# Editing a minibinder against a QLRG family DNA packaging protein

The target is the bacteriophage QLRG family DNA packaging protein from Pseudobacteroides cellulosolvens ATCC 35603 = DSM 2933.

Target sequence: MTNSEILSTVKLLLDISDTSQDAIINYYISALQRRIVNICCLSSFPTELSDLVVDIIVRKIQDDRIDGLDSVNMGDTNIKIKSSKDSKNIIGYLEENMSELQNFQYTEVI

Starting binder: SMVKKMIAKQSKEQQEAFYSFAELVKAGDAKKAVRKNREIIRKSSFMRRMFLMVLRAEMERRANN

Here is the predicted structure of the unmutated complex.
Amino acid sequence: MTNSEILSTVKLLLDISDTSQDAIINYYISALQRRIVNICCLSSFPTELSDLVVDIIVRKIQDDRIDGLDSVNMGDTNIKIKSSKDSKNIIGYLEENMSELQNFQYTEVI
Amino acid sequence: SMVKKMIAKQSKEQQEAFYSFAELVKAGDAKKAVRKNREIIRKSSFMRRMFLMVLRAEMERRANN
């Protein structure tokens, strides 16, 4: 999948019809692709991992939505301001999926 | 065929959802397919990945036309 296809697929699964999330989703795509290339010691992003990139971004955004809802449902009038800390950053979601990266790591090349 | 093997291990309800999703995507109704399966997409990483495979395959089929 191309980056444009990744963006469109993420938006489809999240039922997003506008461009309001395009910038953050494109940032997530680039960050994940760079991290995967570095972890696997590759020269370029393997397109076979595009489905993983889509899934991670969908999870991140879904969890952000659920956290916002939980704050409203649990807090009376408290609007929970997300802290600047990266406790739910996109790289953390990638680290939960390290087993899938095994097939693309350094030992596959020869 | 590997997708068929992976889906065959799931419940009948999940198998039916997968094939219904695939029919809607092939018919050009991908938004409807997603909306009918909103809870599965939210709750099941496995089924979300299976639905992704369907979407990717359809995009590749269209690109080869």
């Amino acid at each position: 999948m191309t980056n444009s296809e990744i963006l469109s697929t993420v938006k489809l699964l999240l039922d997003i019809s506008d461009t309001s999330q395009d910038a953050i989703i494109n940032y997530y795509i680039s960050a994940l692709q760079r991290r995967i290339v570095n972890i696997c010691c590759l020269s370029s992003f393997p397109t076979e991992l595009s489905d993983l990139v889509v899934d991670i971004i969908v999870r991140k955004i879904q969890d952000d939505r659920i956290d916002g809802l939980d704050s409203v449902n649990m807090g009376d009038t408290n609007i929970k301001i997300k802290s600047s800390k990266d406790s739910k950053n996109i790289i953390g979601y990638l680290e939960e999926n390290m087993s899938e990266l095994q097939n693309f790591q350094y030992t596959e090349v020869i | 065929s590997m997708v068929k093997k992976m889906i065959a291990k799931q419940s009948k309800e999940q198998q039916e959802a997968f094939y219904s999703f695939a029919e809607l995507v092939k018919a050009g109704d991908a938004k409807k397919a997603v909306r009918k399966n909103r809870e599965i997409i939210r709750k099941s990483s496995f089924m979300r990945r299976m639905f992704l495979m369907v979407l990717r395959a359809e995009m590749e089929r269209r690109a080869n036309n």

Every structure and binding outcome described here is predicted by computation rather than measured.

## R48Y

Problem: With the starting binder as the baseline, what does tyrosine do in place of R48?

Solution: R48Y is predicted to be very harmful. Binder R48 forms a salt bridge with target D55 and lies against V58 and the like-charged R59. Tyrosine is neutral and rigid, which may explain why the mutant cannot be placed reliably.

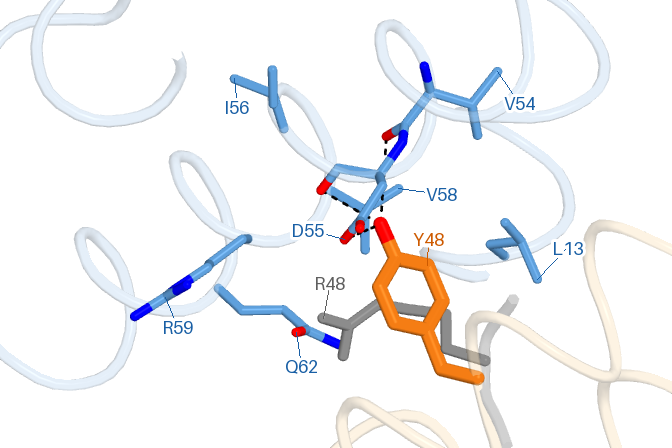
R48Y near target D55, V58 and R59, with the old side chain gray, the new one orange and target residues blue. The close-ups each come from a single predicted structure, whose polar contacts are dashed; a bond that most other predictions lack is treated as absent in the text.

## L55R

Problem: How does arginine compare with leucine at binder position 55?

Solution: L55R is expected to hurt. Leucine touches target L12 and L13, whereas arginine keeps only L12. A charged group probably suits this hydrophobic patch poorly.

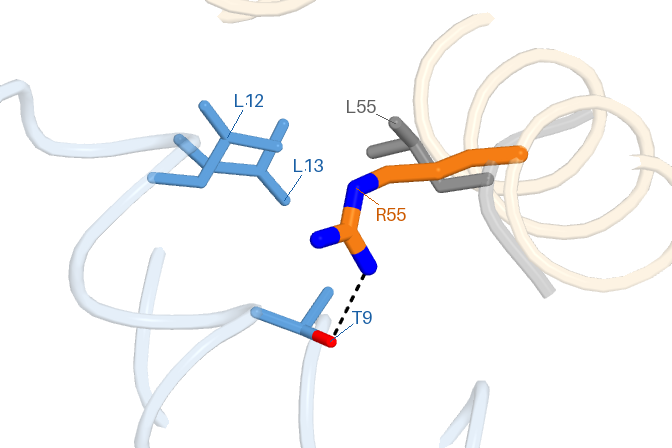
L55R beside target T9, L12 and L13.

## R49Y

Problem: What happens when binder R49 becomes tyrosine?

Solution: R49Y is expected to hurt badly. The arginine rests against target D55 and pairs with E100. No dependable binding mode emerges for the mutant, perhaps because these acids favor a positive neighbor.

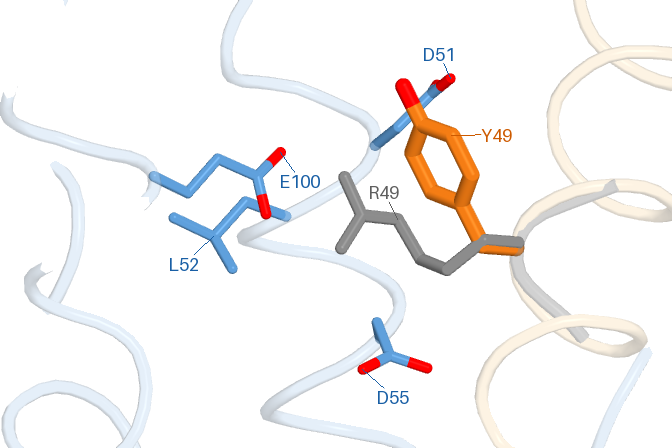
R49Y laid onto the earlier pose, near target D55 and E100.

## A30F+R42L+R48L

Problem: What follows from putting phenylalanine and two leucines on binder helices 3 and 4?

Solution: A30F+R42L+R48L is predicted to be harmless but no gain, so the baseline stays. Binder F30 keeps target L12, L42 meets target Q62 and makes a backbone hydrogen bond with R59, and L48 leans on target L13 and D55. These contacts may offset the lost salt bridges of binder R38 and R48. In this company, at least, R48 is replaceable.

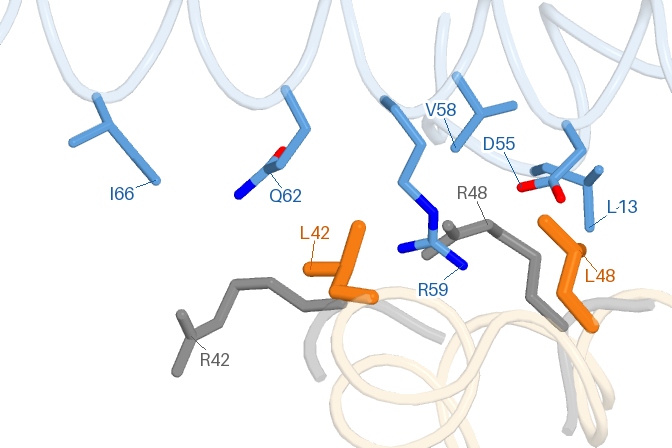
R48L and R42L among target L13, D55, R59 and Q62.

## R35N+R48M+L55E

Problem: How does the binder fare with two arginines neutralized and an acid added?

Solution: The prediction for R35N+R48M+L55E is very harmful. The mutant has no trustworthy placement. It removes the arginines paired with target D15 and D55 and puts charge where leucine met L12 and L13; any of these could contribute.

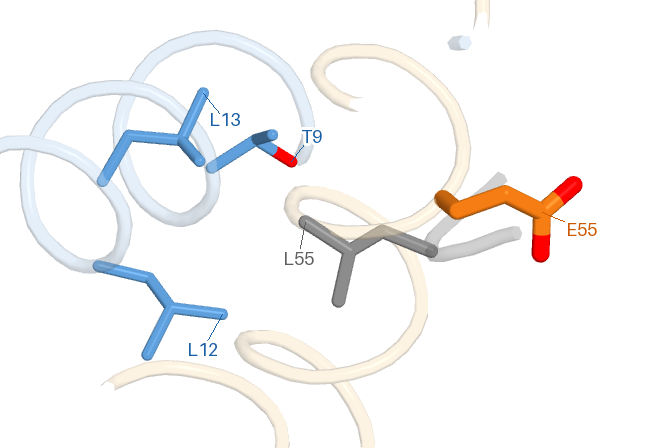
L55E overlaid on the earlier pose, beside target T9, L12 and L13.

## L52I

Problem: Does moving a side-chain branch at binder position 52 matter?

Solution: L52I is expected to help, and it joins the baseline. Isoleucine keeps leucine's contacts with target L13, D51 and V54 and adds D55, while binder L55 now reaches target T9. The two side chains share size and nonpolar character, so the gain probably comes from shape.

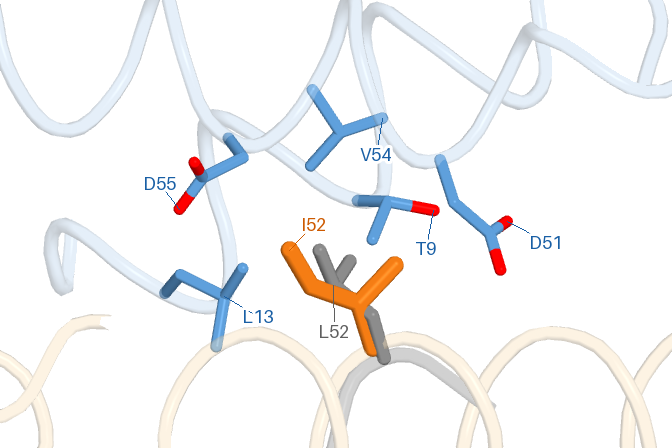
L52I amid target L13, D51, V54 and D55.

## V34F+R42Q+R56P

Problem: What do phenylalanine and glutamine on binder helix 3 do alongside proline on helix 4?

Solution: V34F+R42Q+R56P is predicted to be severely harmful. In the baseline, binder V34 touches target L12 and L13, R42 touches target Q62 and I66, and R56 pairs with target D51. The mutant's position is uncertain. Proline can break a helix and phenylalanine may crowd the interface, but neither is tested alone.

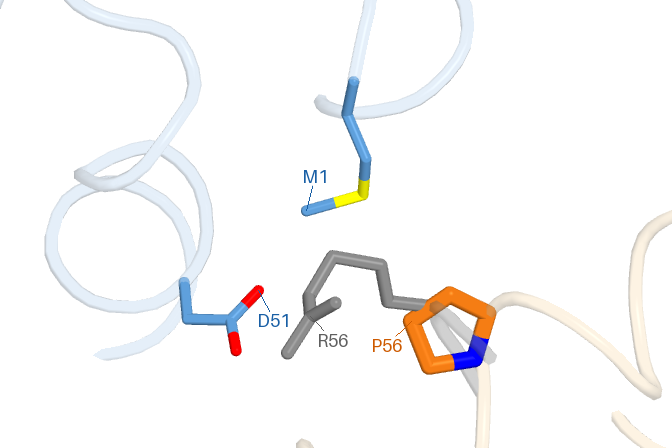
R56P laid onto the earlier pose, near target M1 and D51.

## I52M

Problem: How does methionine compare at binder position 52?

Solution: I52M is expected to hurt greatly. Methionine keeps target L13, V54 and D55 but loses D51. Binder L55, R56 and M59 also lose packing against target T9, D51 and M1, respectively, although binder S45 gains a hydrogen bond to target D55. The longer, unbranched chain may unseat the helix.

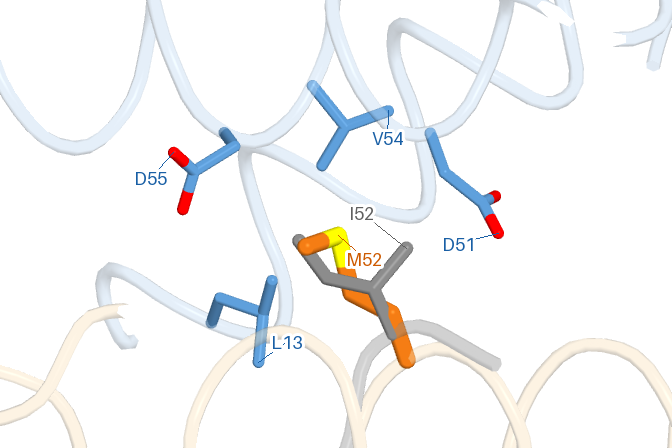
I52M amid target L13, D51, V54 and D55.

## R38M

Problem: What if binder R38 becomes a long but neutral side chain?

Solution: R38M is predicted to be very harmful. Methionine cannot reproduce the salt bridge to target D15, and no convincing complex emerges. That charge pair may help anchor helix 3, though A30F+R42L+R48L tolerates its loss.

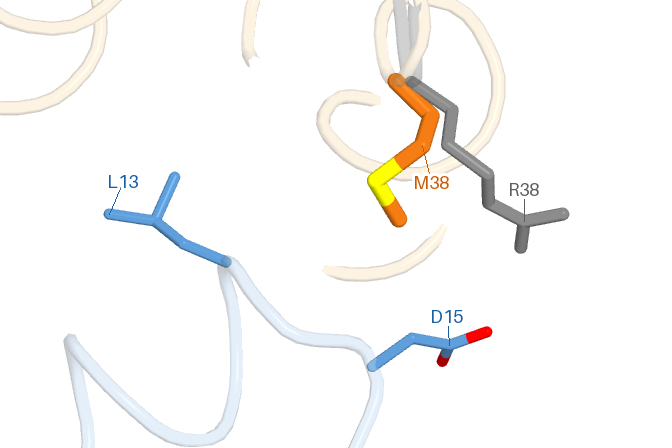
R38M superimposed on the earlier pose, near target L13 and D15.

## S45K

Problem: What does lysine do in place of binder S45?

Solution: S45K is predicted to be helpful and is carried forward with L52I. Serine only grazes target D55, while lysine forms a salt bridge with it and hydrogen bonds to N97. The added reach apparently outweighs the nearness of the target's positive R59.

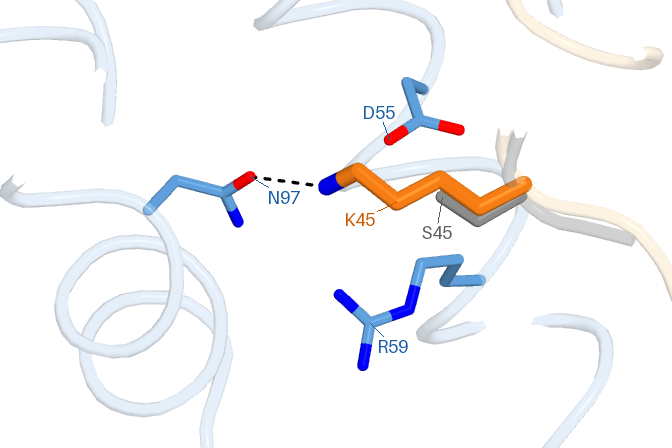
S45K beside target D55, R59 and N97.

## L55E

Problem: Taken alone, what does glutamate do at binder position 55?

Solution: L55E is expected to hurt badly. Leucine covers target T9, L12 and L13, and the mutant finds no reliable seat. Together with L55R, this suggests that the patch disfavors charge of either sign.

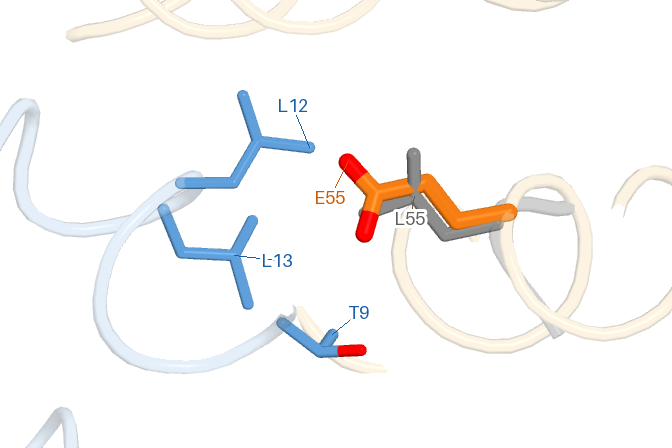
L55E laid onto the earlier pose, facing target T9, L12 and L13.

## I52E

Problem: How does an acid fare at binder position 52?

Solution: I52E is predicted to be highly harmful. Isoleucine sits among target L13, V54, D51 and D55, whereas the mutant's placement is unresolved. Glutamate would probably shed water beside the hydrophobic residues and be repelled by the aspartates.

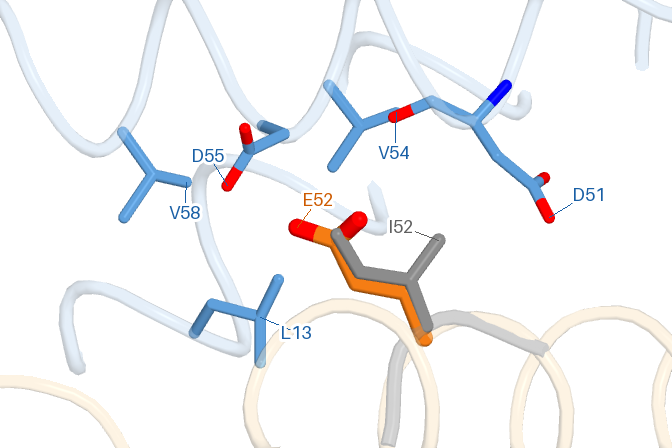
I52E overlaid on the earlier pose, among target L13, D51, V54 and D55.

## R35K+I41V+R49V

Problem: What comes of shortening these three binder side chains?

Solution: R35K+I41V+R49V is expected to hurt a great deal. Binder K35 lets go of target D15, as does binder R38. Binder V49 still touches target D55 but cannot pair with E100. The firmer contact of binder V41 with target L13 seems too little to repay the lost salt bridges.

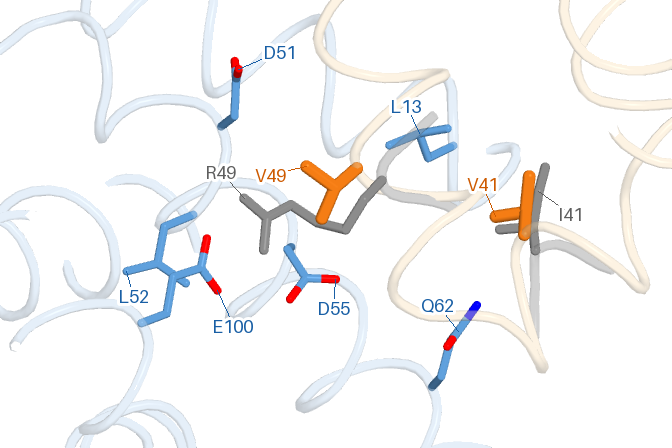
R49V and I41V with target L13, D55, Q62 and E100.

## K5E+R35K+R48Q

Problem: What if a charge reversal on binder helix 1 accompanies lysine at 35 and glutamine at 48?

Solution: Together, K5E+R35K+R48Q is predicted to be very harmful. Binder position 5 has no lasting target contact, and K35 again loses target D15. Binder Q48 trades a salt bridge for hydrogen bonds to target D55, which now pairs with binder R49. Lysine may be a poor substitute at 35, but no mutant isolates it.

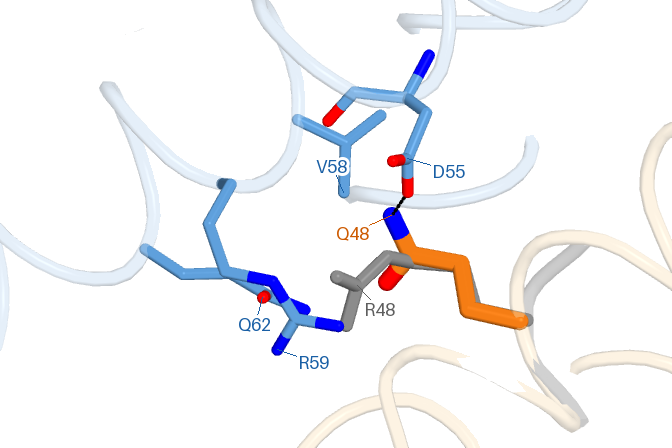
R48Q near target D55, V58, R59 and Q62.

## R48Y+L55I+R56K

Problem: How does tyrosine at binder position 48 combine with two conservative edits?

Solution: R48Y+L55I+R56K is expected to hurt severely. The replaced arginines pair with target D55 and D51, and the mutant lacks a credible docking position. R48Y alone is already predicted to be very harmful, so little can be inferred about the other edits.

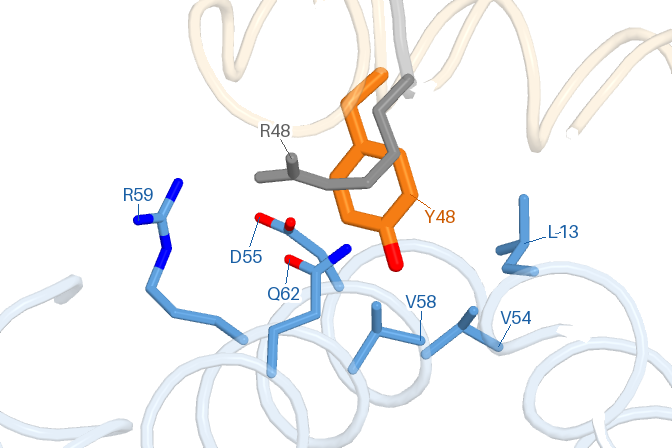
R48Y beside target D55, V58 and R59.

## K45N+R48S+R49F

Problem: What happens when three positive residues on binder helix 4 turn neutral?

Solution: K45N+R48S+R49F is predicted to be strongly harmful. The binder adopts a different pose, with its N45 hydrogen bonding to target S43 and S44 and its F49 against target I36, C40 and L49. The positive cluster probably helps hold the original orientation over target D55 and E100.

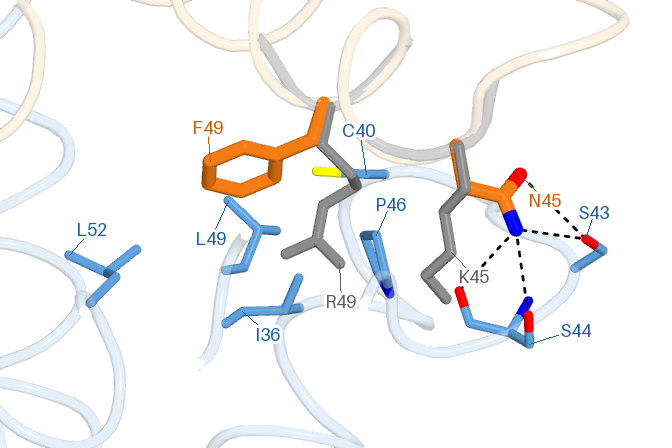
R49F and K45N near target I36, C40, S43 and S44, with the old binder laid onto the new pose.

## I41T+I52W+R56M

Problem: What does tryptophan do at binder position 52, with threonine at 41 and methionine at 56?

Solution: I41T+I52W+R56M is expected to hurt greatly. No clear binding mode is found. Tryptophan may be too bulky for isoleucine's place by target L13 and V54, and methionine cannot keep the salt bridge to D51, but the effects cannot be separated.

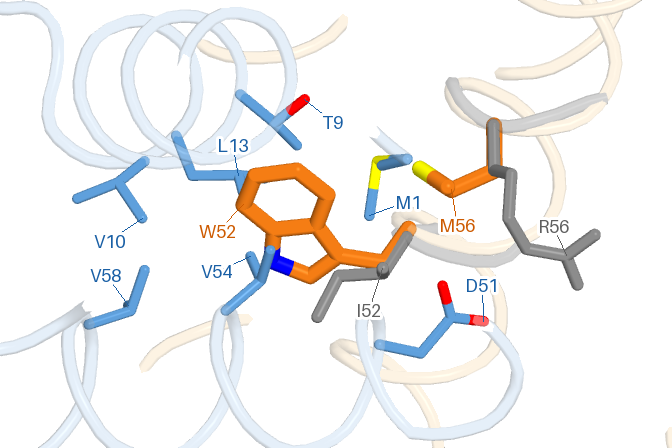
I52W and R56M laid onto the earlier pose, near target M1, L13, D51 and V54.

## K4E+Q14R+M53S

Problem: What do charge changes on binder helices 1 and 2 do alongside serine at 53?

Solution: K4E+Q14R+M53S is expected to help, and all three edits enter the baseline. Binder positions 4 and 14 make no persistent target contact, and position 53 only brushes target D51 before and after. These contacts do not explain the gain.

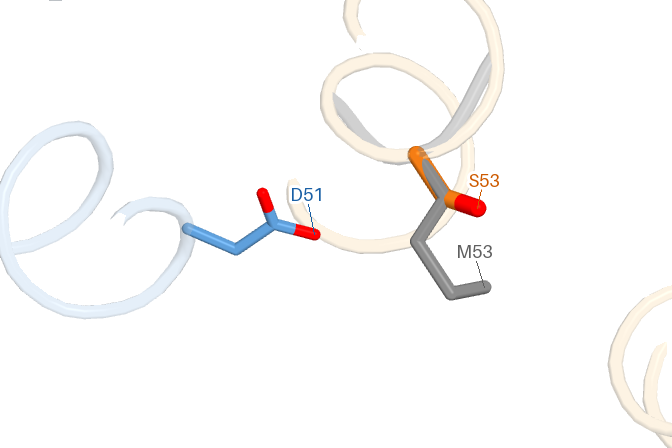
M53S beside target D51.

## K45L

Problem: How does leucine compare with lysine at binder position 45?

Solution: K45L is predicted to be very harmful. In this baseline, lysine hydrogen bonds to target N97, while leucine merely skims D55 and R59. Binder R49 picks up bonds to target D55 and N97, apparently without compensating. Since lysine also beats serine, both length and a charged tip seem useful.

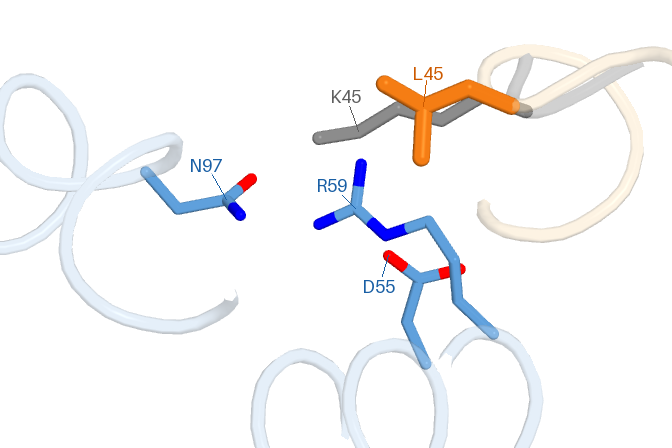
K45L near target D55, R59 and N97.

## L52I+S45K+K4E+Q14R+M53S

The best design carries these five edits, which together are predicted to be very helpful relative to the start, with a confidently modelled interface.

Final binder: SMVEKMIAKQSKERQEAFYSFAELVKAGDAKKAVRKNREIIRKSKFMRRMFISVLRAEMERRANN

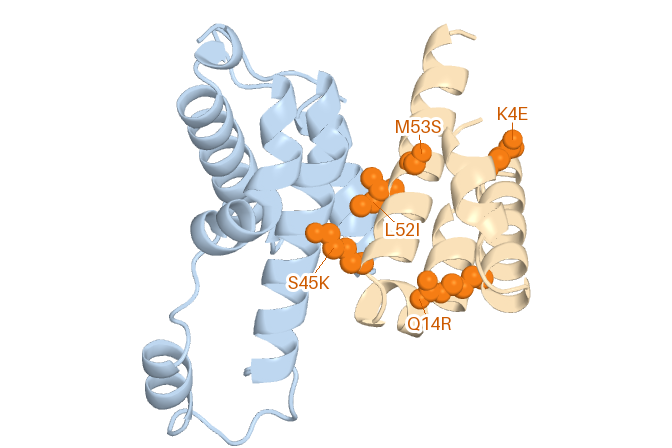
The whole final complex, with the target pale blue, the binder pale orange and side chains that differ from the start as orange spheres.

The predictions favor a binder that covers target L12 and L13 with modest hydrophobic side chains, chiefly binder V34, I52 and L55. Isoleucine is the best residue tried at 52, and binder M59 extends the packing to target M1 and E5.

Around that center, they favor long, positive side chains: binder R35 and R38 for target D15, R48 for target D55, R49 for target E100, R56 for target D51, and K45 for a hydrogen bond to target N97.

On the binder, they disfavor charge at 55, glutamate or methionine at 52, tyrosine at 48 or 49, methionine at 38 and leucine at 45.